Designing a minibinder for a short-chain dehydrogenase

How does a small protein cover a greasy surface while satisfying the polar groups within it? This site on a short-chain dehydrogenase from Amycolatopsis methanolica posed that problem: hydrophobic helices flanked a strand whose backbone offered hydrogen bonds, with charges around the rim.

The target sequence: MINGSVDMARLKPVRDLDVETLRAVFETVVLAPVSLTRLMLPGMLERGSGALLYGFGSSAKNPEPVLAGGGAAQGSLRNDVLALRAAVAGTGVTAAGITIGALIRGSDAEKLFDASEEARRGFDPERVDPADLAEILWGMATTGEPAEQVVGV

The starting 68-residue binder: MKRVVFLGSSLTEKEAEKFVEKVNKEHGPAGFDPKSDDPVLKEINEKLAEKIKKSNIEEIVVPFAPPF

Predicted starting complex, target first:
Amino acid sequence: MINGSVDMARLKPVRDLDVETLRAVFETVVLAPVSLTRLMLPGMLERGSGALLYGFGSSAKNPEPVLAGGGAAQGSLRNDVLALRAAVAGTGVTAAGITIGALIRGSDAEKLFDASEEARRGFDPERVDPADLAEILWGMATTGEPAEQVVGV
Amino acid sequence: MKRVVFLGSSLTEKEAEKFVEKVNKEHGPAGFDPKSDDPVLKEINEKLAEKIKKSNIEEIVVPFAPPF
Repeated sequence: MINGSVDMARLKPVRDLDVETLRAVFETVVLAPVSLTRLMLPGMLERGSGALLYGFGSSAKNPEPVLAGGGAAQGSLRNDVLALRAAVAGTGVTAAGITIGALIRGSDAEKLFDASEEARRGFDPERVDPADLAEILWGMATTGEPAEQVVGV
Repeated sequence: MKRVVFLGSSLTEKEAEKFVEKVNKEHGPAGFDPKSDDPVLKEINEKLAEKIKKSNIEEIVVPFAPPF
């Protein structure tokens, strides 16, 4: 329960999630990335080179009762990324995911977590520098591995 | 053309399509989500853009969508 868990506009118990909120979350978390992929992938395939690297919060893999909309959307995209990876295997194009279960230093999520006694109650997440994430993403792009990189959790 | 295209979770599908159209026209080294002022994502994008200039990799696209 790290990054997306502090988005007050999208933080809802799964029992209270409505279709309107879910639609809005899917628009920005699923449809926009899919559209970007669709528009960029053909050029990568033609060149036989390119990396499509998708960033997720921990809720993509570890469902939480109070992150239903964000978790559902990210889980859907994560599944699609793995299918895409299989589809482009051997083409010179890499598709891969990175699940970030740590607070990124300097992020709004870190600031909100540190400011909230309720969020900090009984939970002390790992932290990661943006520079270290950049190195990890670069390694994924250059090696094509792993299919899913996990940071933190 | 060597470029890094970075998308956060602030754009709708239609806005992302327009963003990609701009990125493709500009022929520049880096594209970054126009509605994002997130310094963390900007730092990651800039560091990747520096690395790609010295490599055989032509293009990295990062749809970065942590939950809020």

No binder here was made or assayed; structures and outcomes alike were computed.

Initially, the binder's third strand paired with target A51, L53 and G55. Its first helix lay against target A32, L36 and L39, and its second against the target helix spanning P130 to W138. Each trial mutated the best design so far and was compared with it.

For binding to the target, V20→Y/L48→F/E59→Q/A65→G was predicted to be very harmful. Binder V20 had rested on target L36 and L39, L48 on target L137 and W138, and E59 had formed a salt bridge with target R47. Crowding or lost charge might have been responsible, but the variant could not be placed reliably.

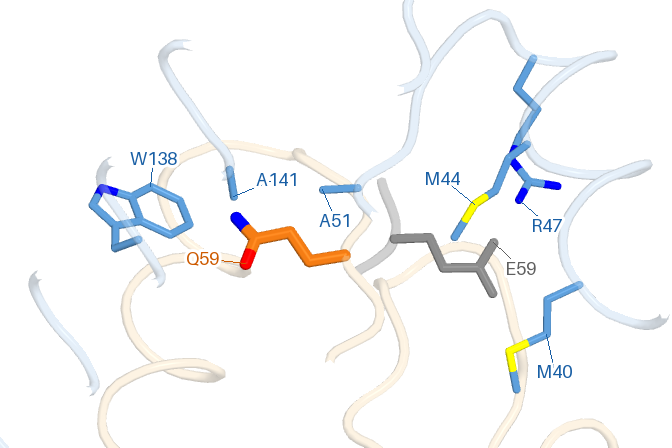
E59→Q near target M40, M44 and R47, with the old side chain gray, the new one orange and target residues blue. The close-ups each come from a single predicted structure, whose polar contacts are dashed; the text goes by what most predictions agree on, which may be fewer bonds.

The I57→F/P63→A variant showed better predicted binding. In a binder loop, F57 gave up target W138, kept A141 and T142, and reached G50 and A51. As the pose shifted, binder A63 left target L36 but added a backbone hydrogen bond to target L53. Alanine has the amide hydrogen that proline lacks, which plausibly improved strand pairing, though either mutation could have supplied the gain. Both were carried forward.

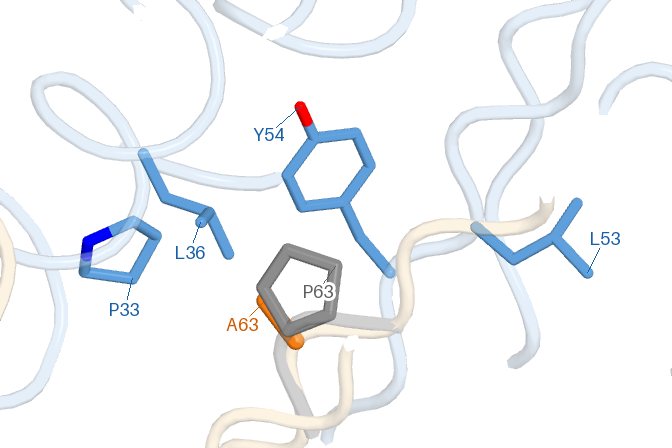
P63→A beside target P33, L36, L53 and Y54.

Carrying L11→K/A63→I, the binder formed a weaker modelled interaction than the best design so far. Binder L11 had grazed target E27, T28 and A32, whereas lysine found no lasting partner. Binder I63 kept the strand's hydrogen bonds and reached target L36, but the pose moved and binder L7 lost target A32 and P33. Perhaps the branched side chain took too much room.

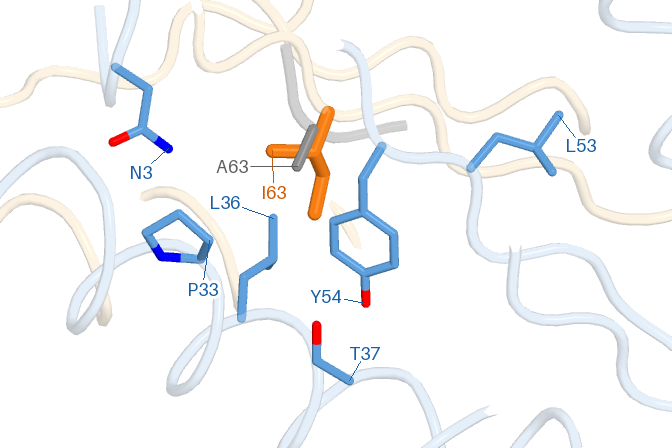
A63→I among target P33, L36 and Y54.

The next trial tried K51→W/S55→L; binding dropped sharply, per the model. Both original residues had leaned on target W138, and binder K51 had paired its charge with target E135. No dependable pose emerged, but extra hydrophobic bulk may have been a poor exchange for that salt bridge.

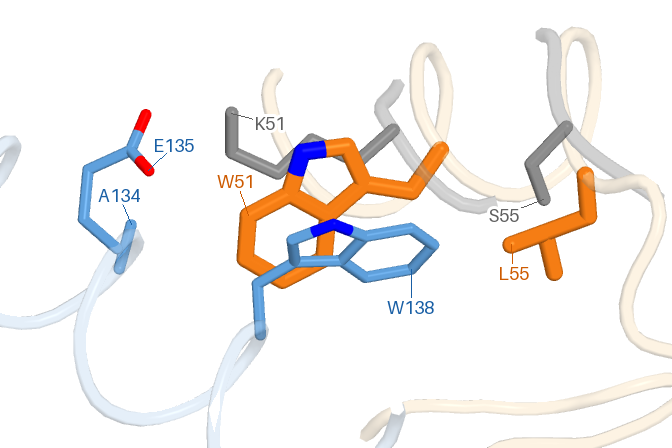
K51→W/S55→L near target E135 and W138.

For binding, L7→N/F64→P was computed to be severely damaging. In a shifted pose, binder residue 7 left target A32, P33 and L36 for M1 and N3. Binder F64 had covered target G55, I100 and L137, while proline merely brushed G55. Losing two hydrophobic contacts probably outweighed asparagine's new hydrogen bond to the target's N3 backbone.

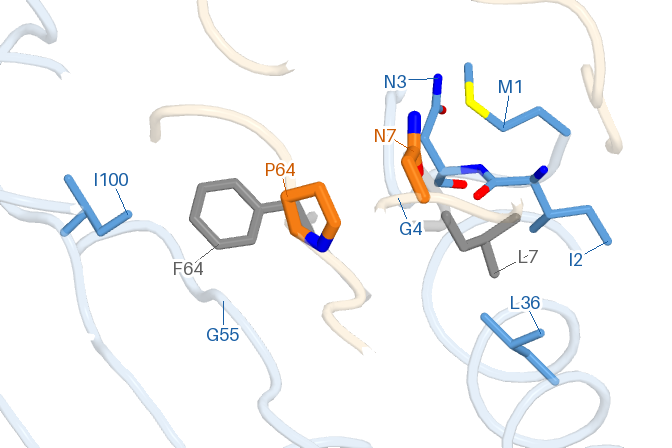
L7→N/F64→P with target M1, N3, L36, G55 and I100.

The M1→Y/L48→R variant showed far poorer predicted binding. Binder M1 had only skimmed target R47, but L48 had nestled among target A134, L137 and W138. Burying a charge there would likely be costly, although the new arrangement was uncertain.

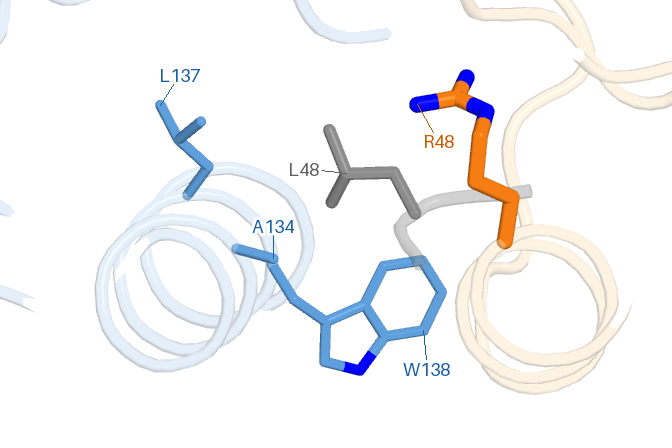
L48→R, laid onto the earlier pose, with target A134, L137 and W138.

Carrying S9→G/N24→K/P29→I/N56→D, the binder was expected to hold the target more strongly. Binder S9 had hydrogen-bonded to target R10 and T28; glycine bonded to R10 through its backbone. On the first helix, N24 had hardly reached target M40, whereas the longer lysine donated a hydrogen bond to the backbone of target L39. Binder positions 29 and 56 had no stable partners before or after. Elsewhere, binder A65 gained a hydrogen bond to target Q74. All four mutations were kept, their separate contributions unknown.

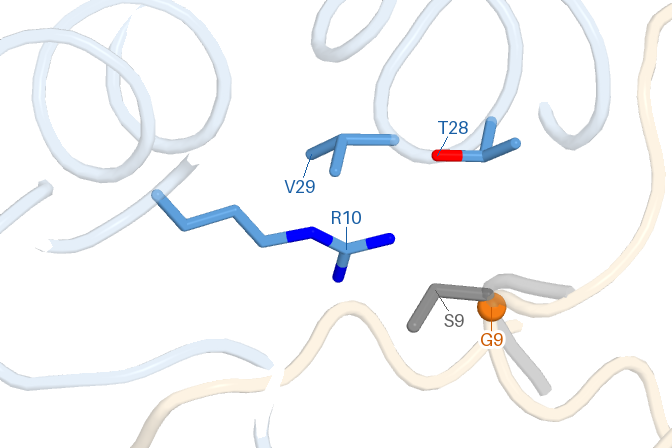
S9→G beside target R10, T28 and V29.

Then came G31→K/A49→V; binding rose, per the model. Neither position, on the binder's second strand and second helix respectively, engaged the target consistently before or after, and binder E58 even lost a salt bridge with target R47. The contacts did not explain the gain. Both mutations were carried forward.

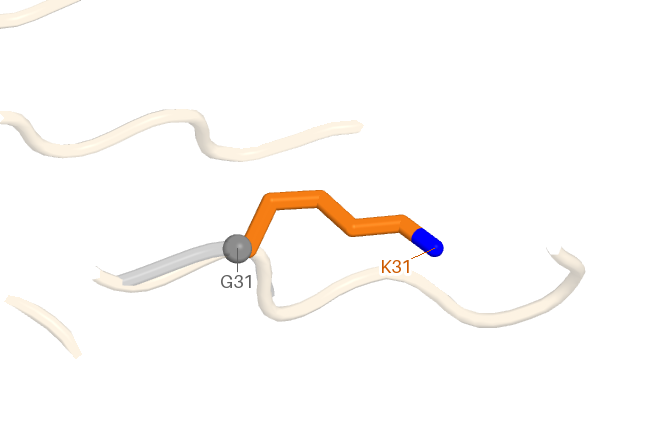
G31→K, with no target residue near enough to draw.

For target binding, L7→A/E13→N/L48→Y/F64→W was predicted to be highly detrimental. Binder L7, L48 and F64 had all occupied hydrophobic patches, while E13 had hydrogen-bonded to target E27 and S35. Shrinking one side chain and enlarging two may have spoiled the fit, but there was no trustworthy structure to check.

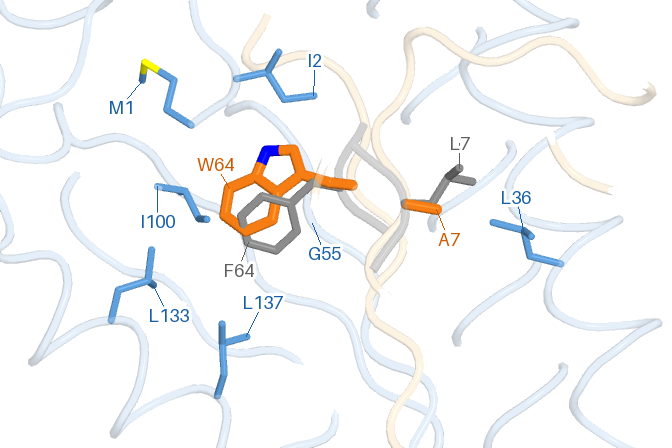
F64→W/L7→A near target L36, G55, I100 and L137.

The S10→A/L11→I/A16→F/I44→A variant showed much poorer computed binding. Binder loop positions 10 and 11 stayed marginal. Binder F16 extended beyond target A32 to S35 and L36, while residue 44 exchanged target L133 and A134 for A131. The pose shifted, suggesting that bulk under one helix, a hollow under the other, or both had unseated it.

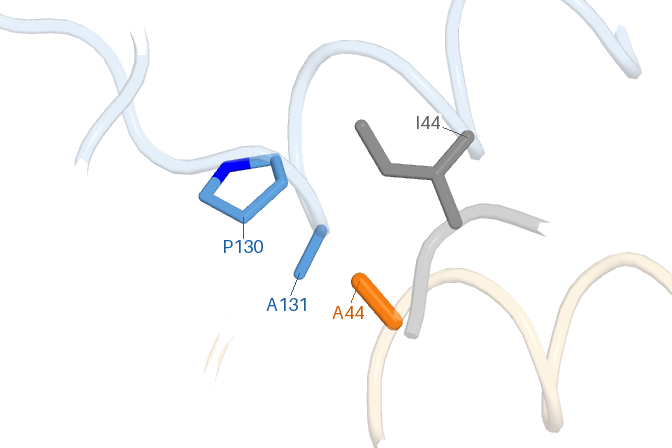
I44→A by target P130 and A131, with the old binder laid onto the new pose.

Carrying L7→A/F57→A, the binder formed a far weaker predicted interaction. Binder residue 7 lost target A32 and P33 and scarcely met L36. Binder residue 57 traded target G50, A51, A141 and T142 for a glancing contact with W138. Methyl groups were presumably too short to fill these spaces.

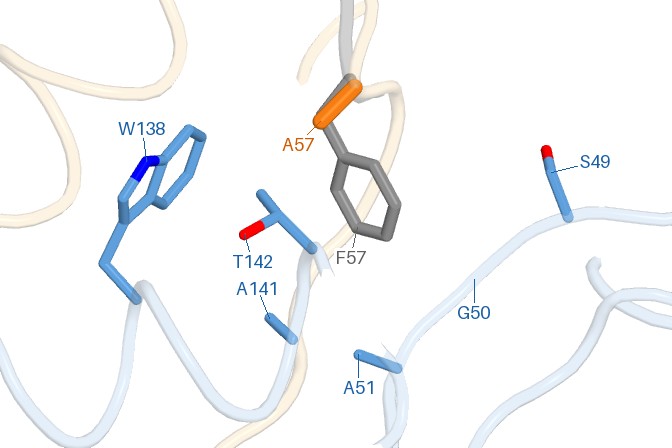
F57→A near target G50, A51, W138, A141 and T142.

With A16→L/E17→K, binding held about steady, per the model. On the first helix, leucine added target S35 and L36 to its contact with A32, but residue 17 loosened against target L39, and binder V20 lost target L36. Gains and losses may have cancelled, and neither mutation was kept.

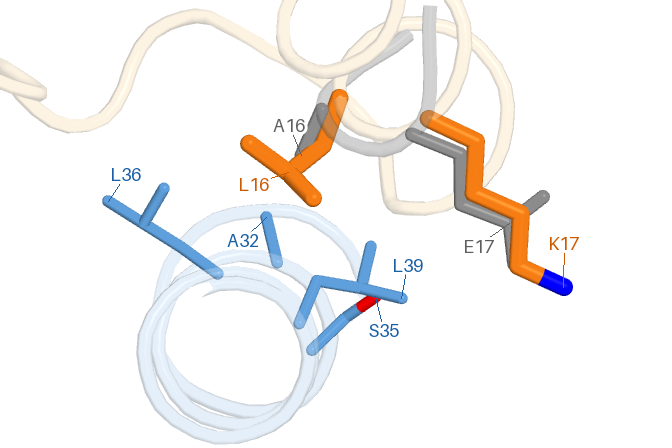
A16→L/E17→K against target A32, S35, L36 and L39.

For binding, D38→Y/F57→Y/E59→K/F68→Y was modelled as very harmful. Binder D38 and F68 had lain near target N3, F57 against a mostly nonpolar patch, and E59 opposite target R47. Lysine could have turned that last attraction into repulsion, though the variant's placement was unresolved.

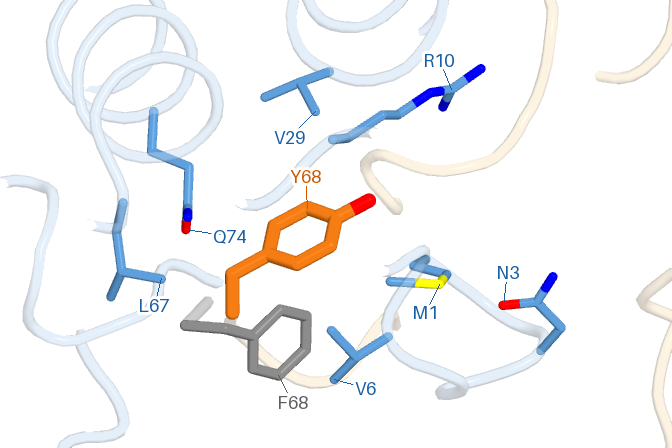
F68→Y near target M1, N3, V6 and R10.

The S10→A/K51→V/F64→M/P66→R variant showed greatly reduced predicted binding. Binder S10 had been peripheral, and the P66 backbone had bonded to target Q74. No clear pose remained, but removing the charge facing target E135 and the ring against target I100 and L137 were plausible costs.

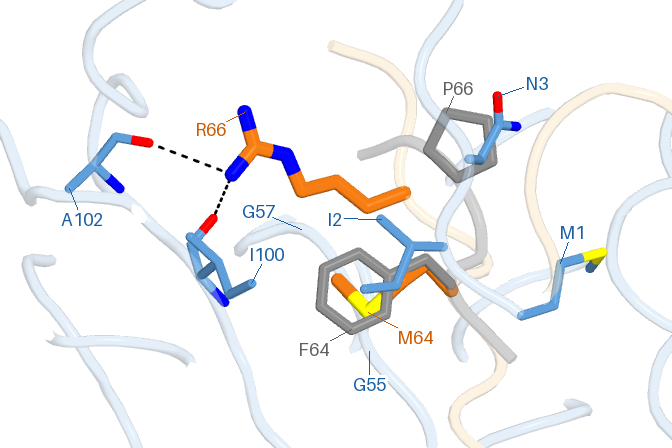
P66→R/F64→M near target N3, G55, G57 and I100.

Carrying F64→Y/F68→W, the binder was computed to bind far more weakly than the best design so far. Binder Y64 retained target G55 and I100 but lost L137, and the binder's terminal residue moved from target N3 to L11 and A109. The hydroxyl may have suited its nonpolar surroundings poorly, or the larger terminal ring may have been at fault.

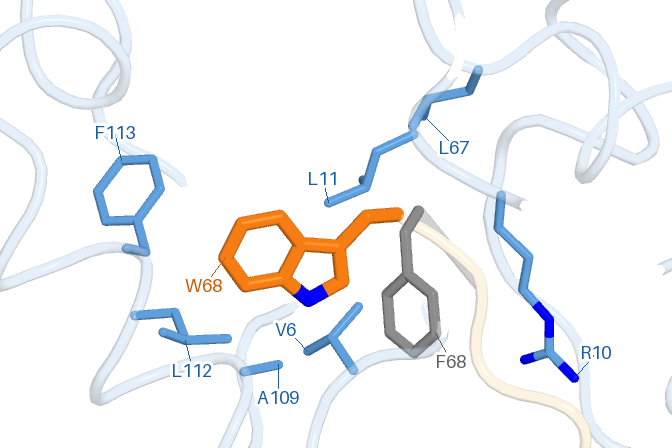
F68→W among target V6, R10, L11 and A109.

Another trial tried E43→Q/V62→F; binding fell steeply, per the model. Binder residue 43 stayed on target P130, and F62 reached target L137 in addition to L53. However, binder A65 lost its hydrogen bond to target Q74, hinting that the ring disturbed the strand.

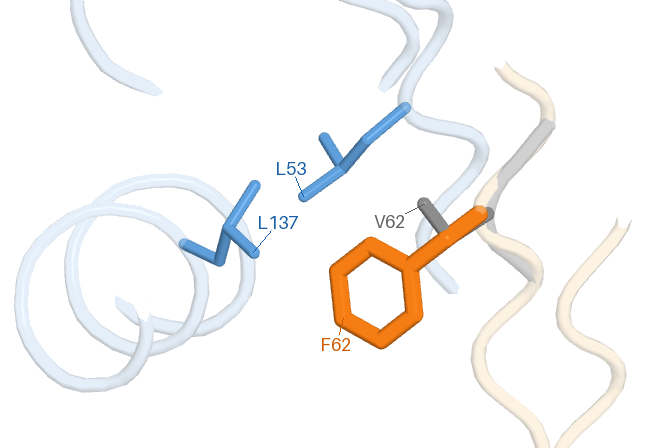
V62→F beside target L53 and L137.

For binding to the target, S10→A/E59→Q was predicted to be strongly unfavorable. Binder residue 10 remained on the fringe, near target T28. Binder Q59 kept its backbone pairing with target A51, but lost target M44 and replaced the salt bridge to target R47 with a hydrogen bond. This suggested that the charge mattered, although S10→A could have contributed.

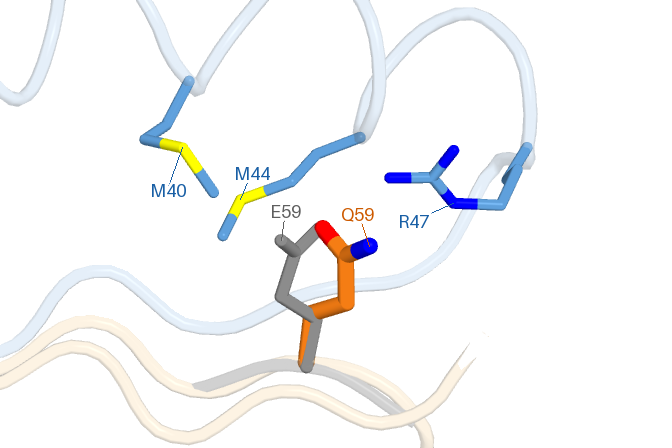
E59→Q beside target M40, M44 and R47.

The A16→Y/D38→E variant showed far poorer modelled binding. Binder Y16 stayed on target A32 and added hydrogen bonds to its backbone and to target S35, but binder E13 lost target E27 and L31. Binder residue 38 moved from the edge of target N3 and G4 onto S107, close to target D108. Crowding along the helix or repulsion between the acids could have explained the loss.

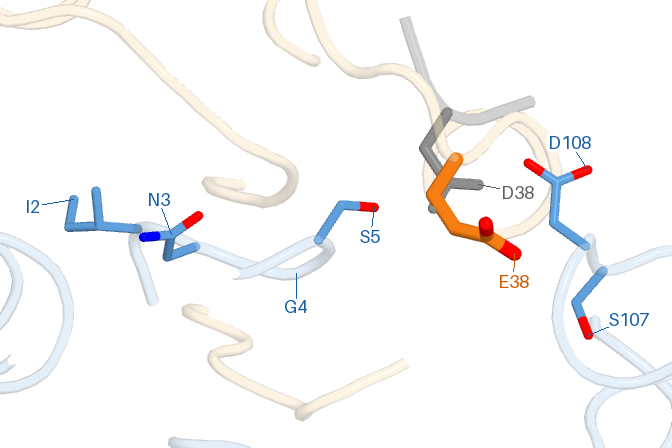
D38→E near target N3, G4, S107 and D108.

The best design overall carried S9→G/N24→K/P29→I/G31→K/A49→V/N56→D/I57→F/P63→A. It was predicted to bind far better than the start, with a confidently modelled interface.

Its sequence: MKRVVFLGGSLTEKEAEKFVEKVKKEHGIAKFDPKSDDPVLKEINEKLVEKIKKSDFEEIVVAFAPPF

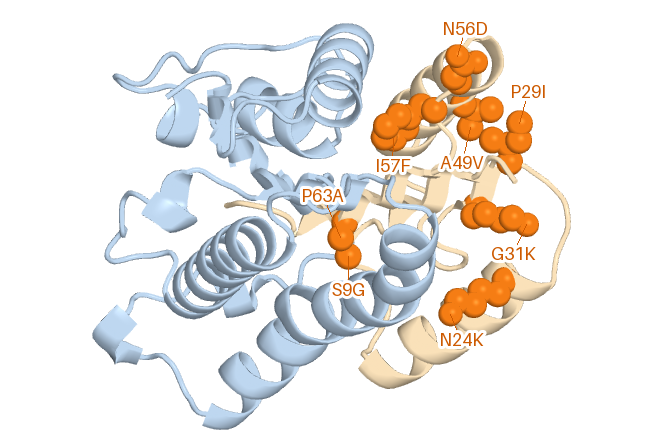
The final complex, with the target pale blue, the binder pale orange and side chains that differ from the start as orange spheres.

The predictions favored a binder strand paired with target A51, L53 and G55, with valine at binder position 62 and a small residue able to donate a backbone hydrogen bond at 63. Around it, they favored fitted hydrophobic side chains: binder L7 against target A32, P33 and L36, binder I44 and L48 along the target's P130 to W138 helix, and phenylalanines at binder positions 57 and 64. At the rim, they favored binder E59 opposite target R47 and binder K51 opposite target E135.

Because mutations always came in groups, these preferences remained inferences. The predictions argued against trimming the hydrophobic anchors, making them polar, removing the salt bridges, or crowding binder positions 16 and 62 with aromatic rings.